# Tuning a nanobody against a Stenotrophomonas DUF6869 protein

The target was a DUF6869 domain-containing protein from Stenotrophomonas, possibly just one domain of it.

Target sequence: MEFLDRHALASAWVALQSATDGSALQSDSQWSAIQLNMMCIEDPEQAWGSVVEIFELSSDPWVLENLGAGPVETLLGLHGQFALNAIESYMSEKKAFLVVLTHVWRDALSPEVAQGLTSLTKRR

Starting nanobody (VHH): EVQLVESGGGLVQPGRSLTLSCAASGFTISGKIMGWYRQAPGKQRELVAAIQGGGTLYADSVKGRFTISRDNAKNSIYLQMNSLRPEDTALYYCAAFISGVLQKYWGQGTQVTVSS

Predicted starting complex, target first:
Amino acid sequence: MEFLDRHALASAWVALQSATDGSALQSDSQWSAIQLNMMCIEDPEQAWGSVVEIFELSSDPWVLENLGAGPVETLLGLHGQFALNAIESYMSEKKAFLVVLTHVWRDALSPEVAQGLTSLTKRR
Amino acid sequence: EVQLVESGGGLVQPGRSLTLSCAASGFTISGKIMGWYRQAPGKQRELVAAIQGGGTLYADSVKGRFTISRDNAKNSIYLQMNSLRPEDTALYYCAAFISGVLQKYWGQGTQVTVSS
């Protein structure tokens, strides 16, 4: 499976969040949504790298909300301990990432992962 | 109960085509991520193609030769496989990814064998 060009993926994913239904921008960017979702499933390390790239590309609150409720929540749900470790390591230097975590629906997660996430967010 | 039933596999010569079908029941496929995986003997199961909304994704080894499609009215997805090669020989599985954490469901698989 080829998940190359991280920057192209991140840029297309960001653009997609503000694309109007039926627009050329939506059509040109829509591939990024399924690619990032499948990366979360198949290659969590590359998916996390893409999440970081998206976070560093955009400060738009809508983008950050979708990042949290989309791929970050998916990584926590499918690869919980990996995602918790990655988030903890990243937040040690980028505390602003906390805003993304506020959009994760904890009821979708296992109790252990939800508790781990709560511990990370309360310390900050 | 979520069920995925694949069909359309068989023995074909290299260069020929096959269409695989996957009928879903117990949920509506509209809006869900659906995909085709394959597993060759002695190898791990690998993603072949996936579809969600208007977006598709293909493994590099099948780009230009395989096409995934969806028919919401029949609650089914398809894999059109053209220019088949011996390395495409595998058990092909339909997959569905359901709920906010993309819980994965599998069919039983359909065998595709490409040989002279």

Numbering is sequential along each chain, with no antibody scheme applied. The site was mostly helical, mixing nonpolar target residues such as I34, M38 and I41 with the polar N37 and acidic E42. All structures and effects on binding here were computed, not measured.

Each step made one or more replacements in the reference, the best nanobody so far, and was compared with it.

## Step 1: I98S

Binder I98, in CDR3, had no steady contact with the target. Serine was predicted to bind worse and was dropped. The variant could not be placed reliably, leaving the cause unclear.

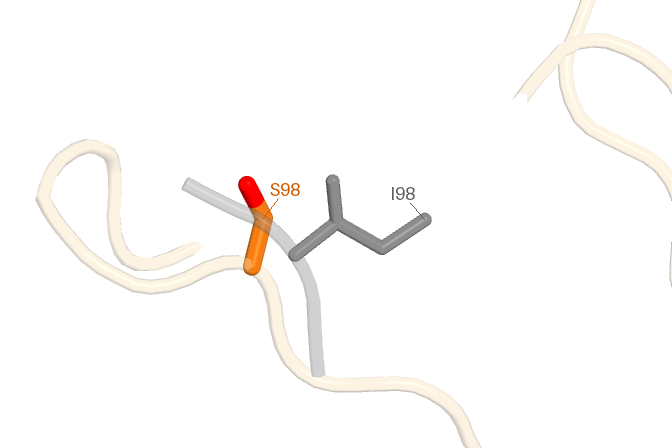
I98S, with the old side chain gray and the new one orange; target residues, blue in close-ups, are too distant to appear. In every panel, a dashed line is a polar contact in that particular model; the text goes by what most predictions agree on, which may be fewer bonds.

## Step 2: F97L+L102G+Q103E

In CDR3, F97 lay against target M38 and I41, L102 met target I41 and T74, and Q103 had no stable partner. The combination was expected to hurt, so the reference stayed. With no dependable model of the complex, no single replacement could be blamed.

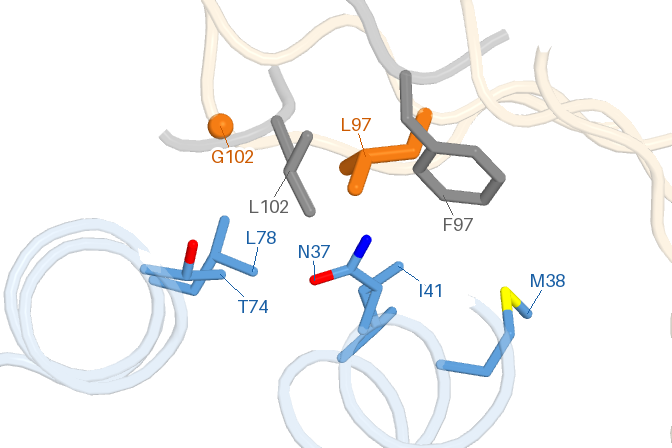
F97L and L102G beside target N37, M38, I41, T74 and L78.

## Step 3: G54D+F97L

G54, in CDR2, grazed target Q30, while F97 rested on target M38 and I41. The pair was predicted to be harmful and was set aside. Its binding geometry was too uncertain to suggest why.

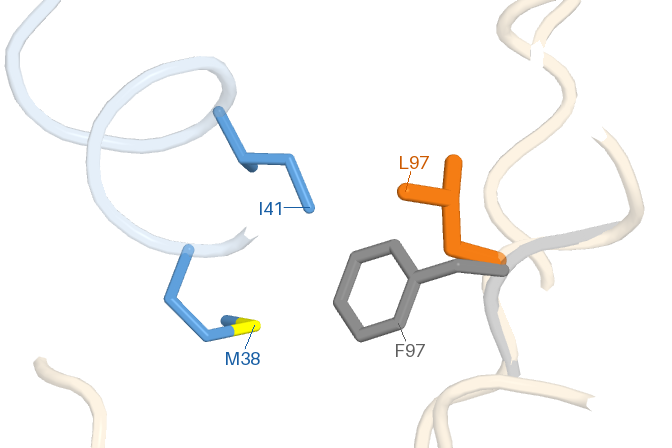
F97L near target M38 and I41, with the variant laid onto the earlier design's pose.

## Step 4: G54D+S99L+V101T

G54 brushed target Q30; in CDR3, S99 had no lasting contact and V101 sat against target G77. This variant was predicted to bind better and became the reference.

L99 now reached target N37 and T74, D54 still only brushed target Q30, and T101 had no steady partner. Binder F97 lost its contact with target M38. Leucine's added packing was a plausible source of the gain, though this step could not separate the replacements.

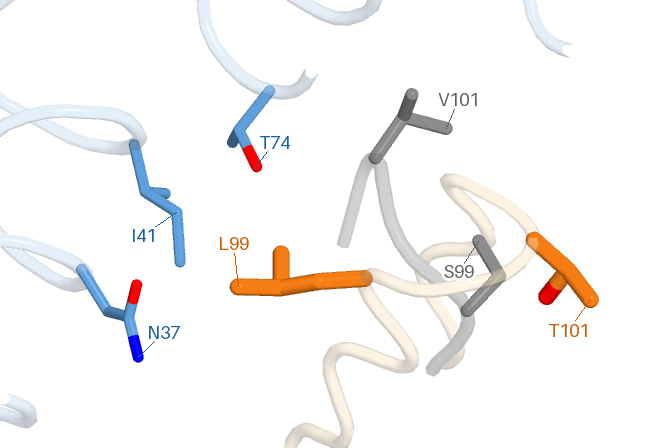
V101T and S99L with target N37, I41 and T74, the old binder laid onto the new pose.

## Step 5: L102G

In the new reference, L102 of CDR3 leaned on target G77 and A108. Removing its side chain was expected to help, and the glycine was carried forward.

G102 only skimmed target I41 and L78, but contacts changed elsewhere. Binder I33 gained target M38, and binder L57 traded that residue for target W31 and Q35. Framework Y37 and D60 lost their packing against target E42 and E2, respectively. A smaller, more flexible residue may have let the nanobody settle better on the helical surface.

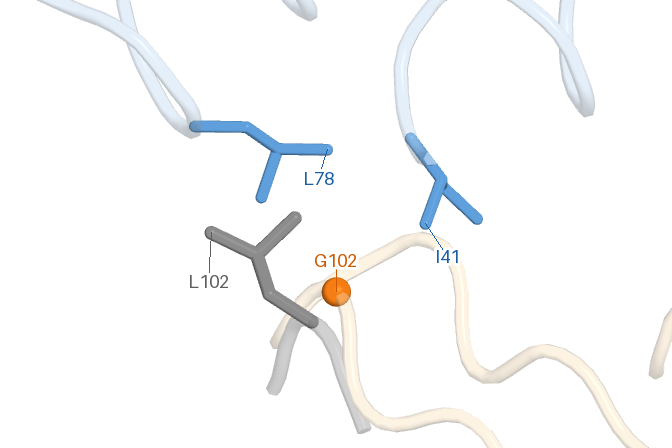
L102G near target I41 and L78, the old binder superimposed on the new pose.

## Step 6: T101H

T101, in CDR3, made only glancing contact with target L78. The histidine variant was expected to be a weaker binder and was not kept.

H101 reached target A108. Binder Y37 and L57 regained target E42 and M38, respectively, but binder I33 and F97 lost target M38, and L57 lost target W31. Accommodating the ring may have disturbed more useful packing.

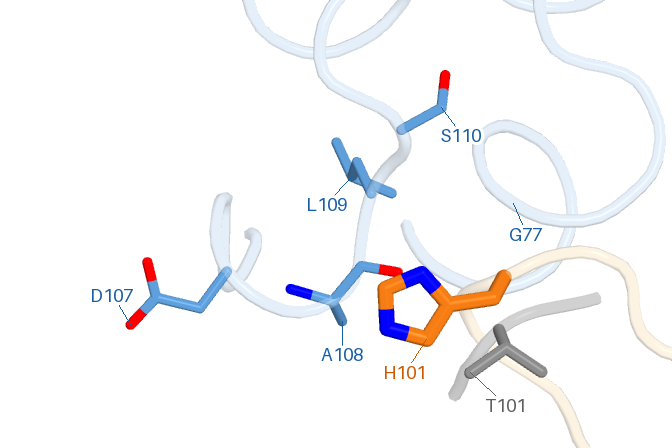
T101H among target G77, D107, A108, L109 and S110, the old binder laid onto the new pose.

## Step 7: K32Y+F97L

K32, in CDR1, had no consistent target contact, while F97 now touched target M38, I41 and E42. The pair was predicted to be helpful, and both entered the reference.

Y32 found no partner, L97 retained target M38 and I41, and binder I33 lost target N37. These contacts did not explain the gain. F97L had been in the rejected combinations of steps 2 and 3, showing how little a group's outcome says about one member.

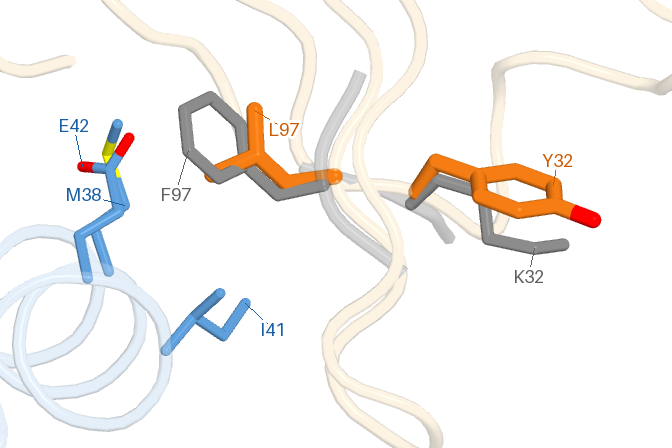
F97L and K32Y with target M38, I41 and E42.

## Step 8: L97Y

L97, in CDR3, nestled against target M38 and I41. Tyrosine was predicted to bind worse, so leucine stayed.

Y97 kept both contacts and added packing and a hydrogen bond to target E42, but binder K104 lost its salt bridge to that glutamate. The new bond probably came at the expense of a more valuable charge pair.

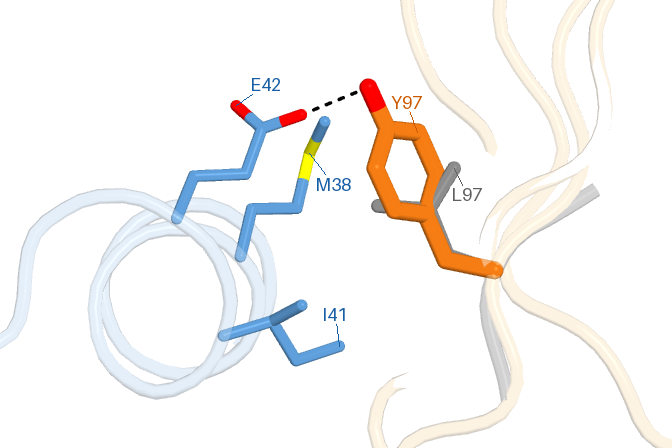
L97Y beside target M38, I41 and E42.

## Step 9: G55Y+T56Y+G102N

The old contacts were all faint: CDR2's G55 with target Q30 and I34, its neighbor T56 with target W31 and I34, and CDR3's G102 with target I41 and L78. The variant was expected to be a far weaker binder and was discarded.

Y55 pressed on target Q30, A33 and I34, Y56 met target Q30 with packing and a backbone hydrogen bond, and N102 grazed target I41, L78 and H79. Binder I33 gained target I34 and N37, but L57 lost target I34 and L99 lost target T74. The added bulk may have unseated those leucines.

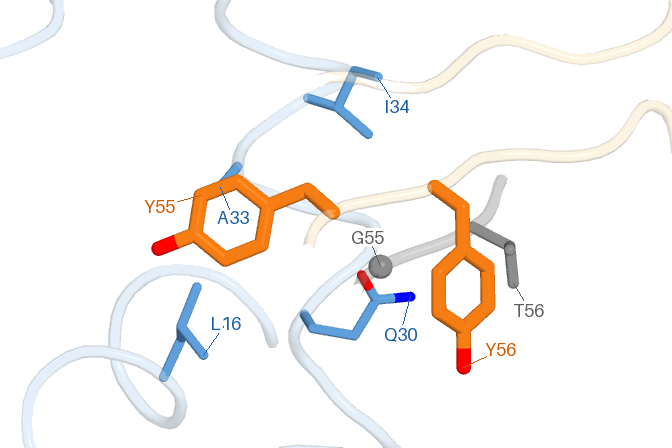
G55Y and T56Y with target L16, Q30, A33 and I34.

## Step 10: G55Q

G55, in CDR2, lay just within reach of target Q30 and I34. Glutamine was predicted to be very harmful, and the reference stood.

Q55 packed against target Q30, which did not account for the loss. The loop may need glycine's small size, or the backbone angles that other residues adopt poorly.

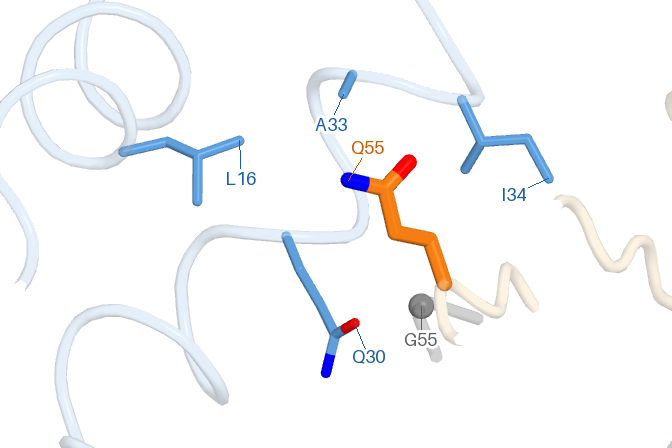
G55Q near target L16, Q30, A33 and I34.

## Step 11: A50M

The methyl group of A50, in CDR2, sat against target M38. Methionine was expected to hurt greatly and was rejected. No trustworthy pose emerged, but a long side chain plausibly lacked room where alanine already reached the target.

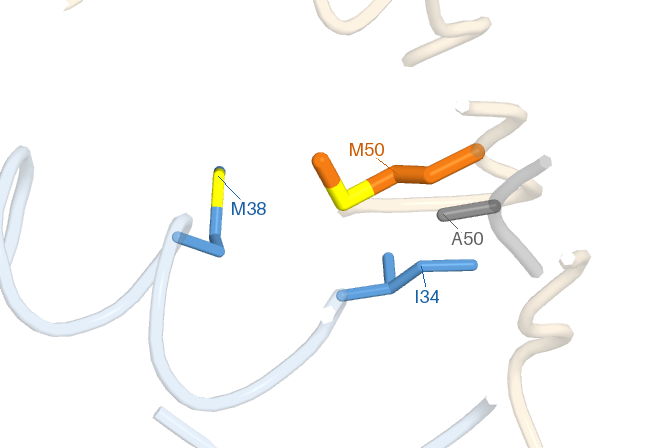
A50M beside target I34 and M38.

## Step 12: I51Y+G55D

In CDR2, I51 had no steady target partner and G55 lightly touched target Q30 and I34. The pair was predicted to bind far worse and was dropped. The complex could not be modelled with confidence. Losing the glycine might have sufficed, given step 10, but I51Y could also have contributed.

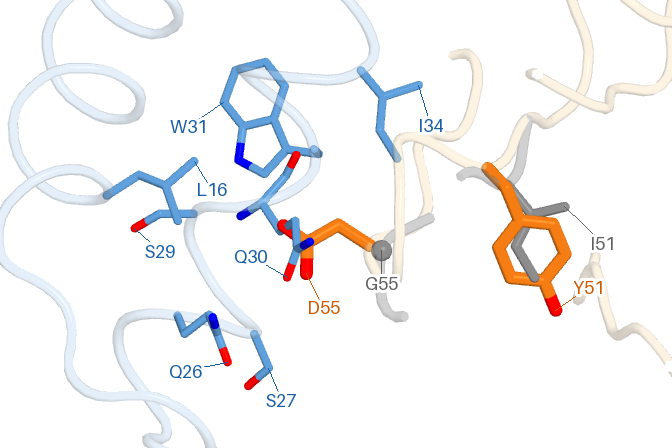
G55D and I51Y near target residues including Q30, W31 and I34, the variant laid onto the earlier design's pose.

## Step 13: T101Y

T101, in CDR3, scarcely reached target L78. With tyrosine, the nanobody was expected to be a much weaker binder, so threonine remained. Its placement was uncertain, but together with T101H the result suggested that this position tolerates rings poorly.

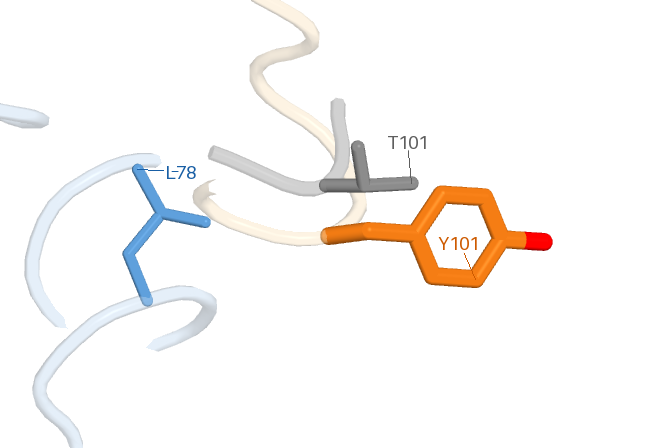
T101Y beside target L78.

## Step 14: I51W

I51, in CDR2, made no regular contact with the target. Tryptophan was predicted to be highly harmful and was not adopted.

W51 made none either, yet the pose shifted, and binder L97 and K104 lost packing against target M38 and E42, respectively. This position usually faces into the nanobody fold, where a large ring could distort the binding surface from behind.

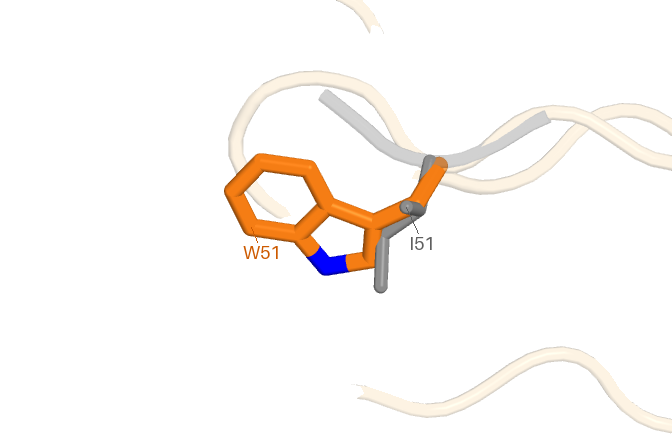
I51W, the old binder laid onto the new pose, with no target residue near enough to draw.

## Step 15: I98S

I98, in CDR3, now grazed target I41. Serine was predicted to bind better and joined the reference.

S98 kept that faint contact, and binder I33 recovered target N37, hinting at an indirect adjustment of the loops. The same replacement had been expected to hurt in step 1, so its effect apparently depended on the surrounding sequence, which now had leucines on both sides.

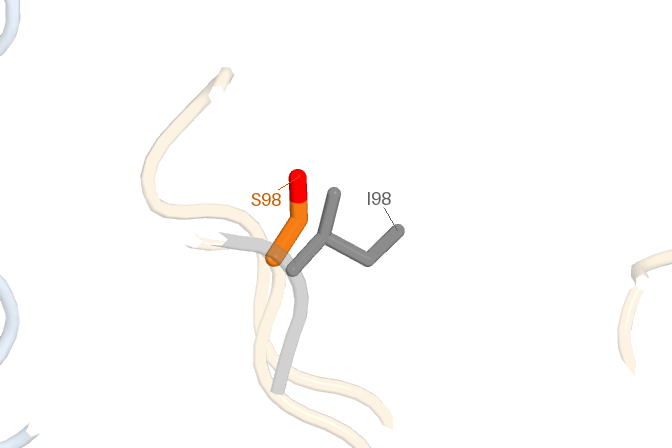
I98S, with no target residue close enough to show.

## Step 16: D54G+G102L

D54, in CDR2, skimmed target Q30, and G102, in CDR3, skimmed target I41 and L78. Restoring both starting residues was expected to hurt, leaving the reference unchanged.

G54 still brushed target Q30, and L102 settled on target L78 and H79. However, binder L99 lost target T74, and K104 lost target I41. In line with step 5, leucine may have displaced its neighbors, although a cost from D54G could not be excluded.

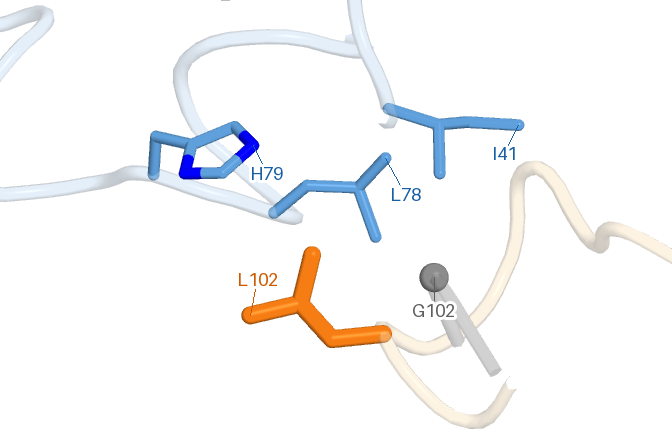
G102L with target I41, L78 and H79.

## Step 17: A50I

A50, in CDR2, still rested on target M38. Isoleucine was predicted to bind much worse, and alanine was retained.

I50 touched target I34 and M38, but binder I33, L47 and K104 lost target N37, M38 and I41, respectively. As may have happened with methionine, the larger side chain seemed to wedge the surfaces apart.

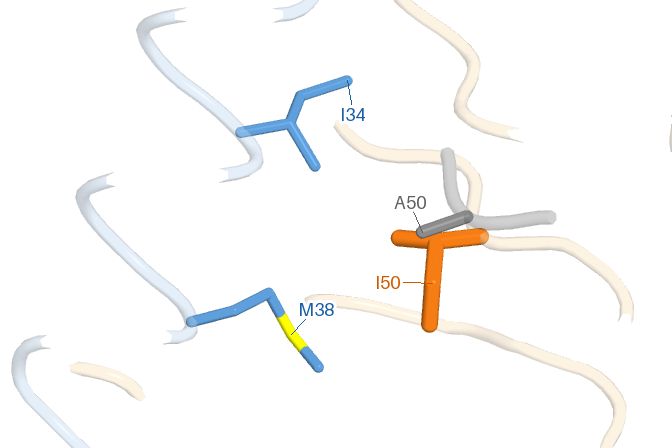
A50I next to target I34 and M38.

## Step 18: L99S

L99, in CDR3, spanned target N37, I41 and T74. The return to serine was predicted to be harmful and was not kept.

S99 held only target I41, and binder K104 lost packing against target E42. Tested alone, this reversal supported the inference from step 4 that leucine usefully covers a patch too wide for serine.

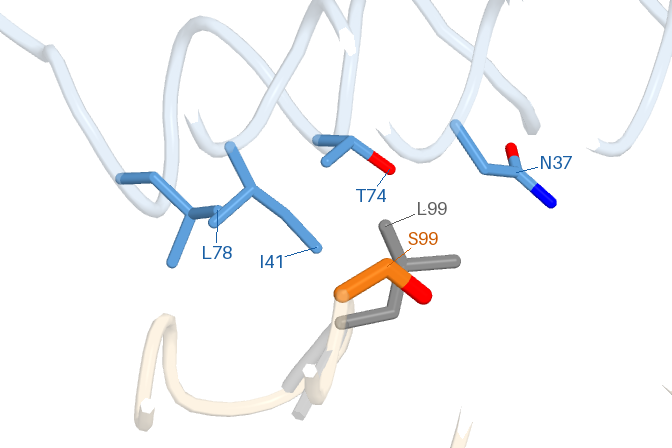
L99S among target N37, I41, T74 and L78.

## Step 19: L57Y

L57, in CDR2, lay across target W31, I34 and Q35. The tyrosine variant was expected to be a weaker binder, so the reference stayed.

Y57 preserved those contacts and added a hydrogen bond to target E2, while binder Y37 gained target M38. Nothing in these contacts explained the decline.

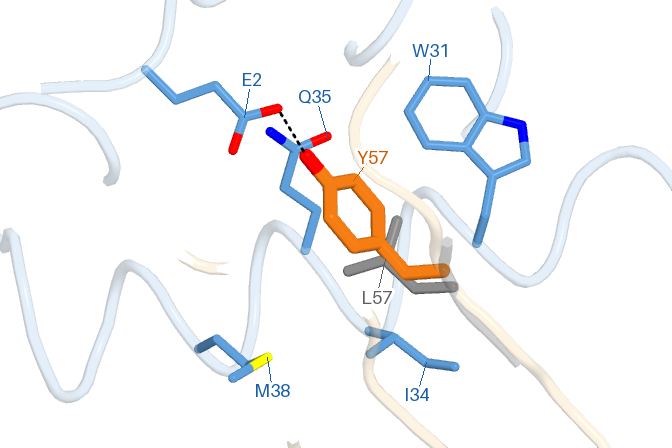
L57Y with target E2, W31, I34, Q35 and M38.

## What this target wants from a binder

The best design came from step 15. It carried K32Y+G54D+F97L+I98S+S99L+V101T+L102G and was predicted to bind far better than the start, with a confidently modelled interface.

Final sequence: EVQLVESGGGLVQPGRSLTLSCAASGFTISGYIMGWYRQAPGKQRELVAAIQGDGTLYADSVKGRFTISRDNAKNSIYLQMNSLRPEDTALYYCAALSLGTGQKYWGQGTQVTVSS

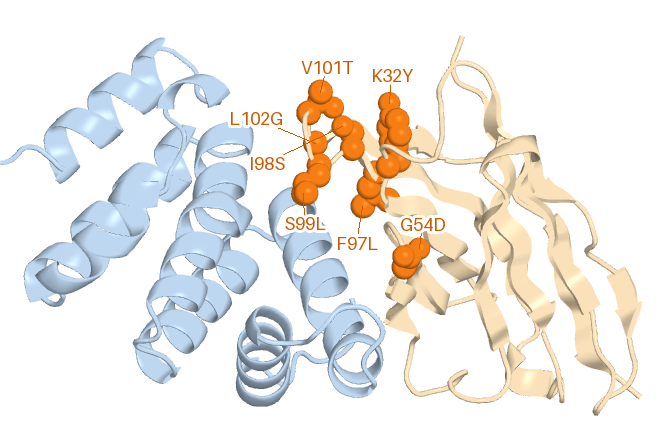
The whole final complex, target pale blue and binder pale orange, with side chains that differ from the start as orange spheres.

The predictions favored aliphatic side chains over the target's helical face. Binder I33, L47 and a small A50 gathered around target M38. Leucine suited binder position 57, against target W31, I34 and Q35; position 97, against target I41 and E42; and position 99, against target N37, I41 and T74.

Polar contacts completed the model, though these positions were never varied. Binder Q52 hydrogen-bonded to target N37, K104 formed a salt bridge with target E42, and D60 shared a backbone hydrogen bond with target E2 despite their like charges.

Elsewhere in the binder, the predictions favored glycine at 55 and 102, isoleucine at 51 and, in the later sequence, serine at 98. They argued against enlarging A50 or G55, and against rings at 51 and 101 or tyrosine at 57 and 97. Preserving the close fit generally counted for more than adding a contact with a bulkier side chain.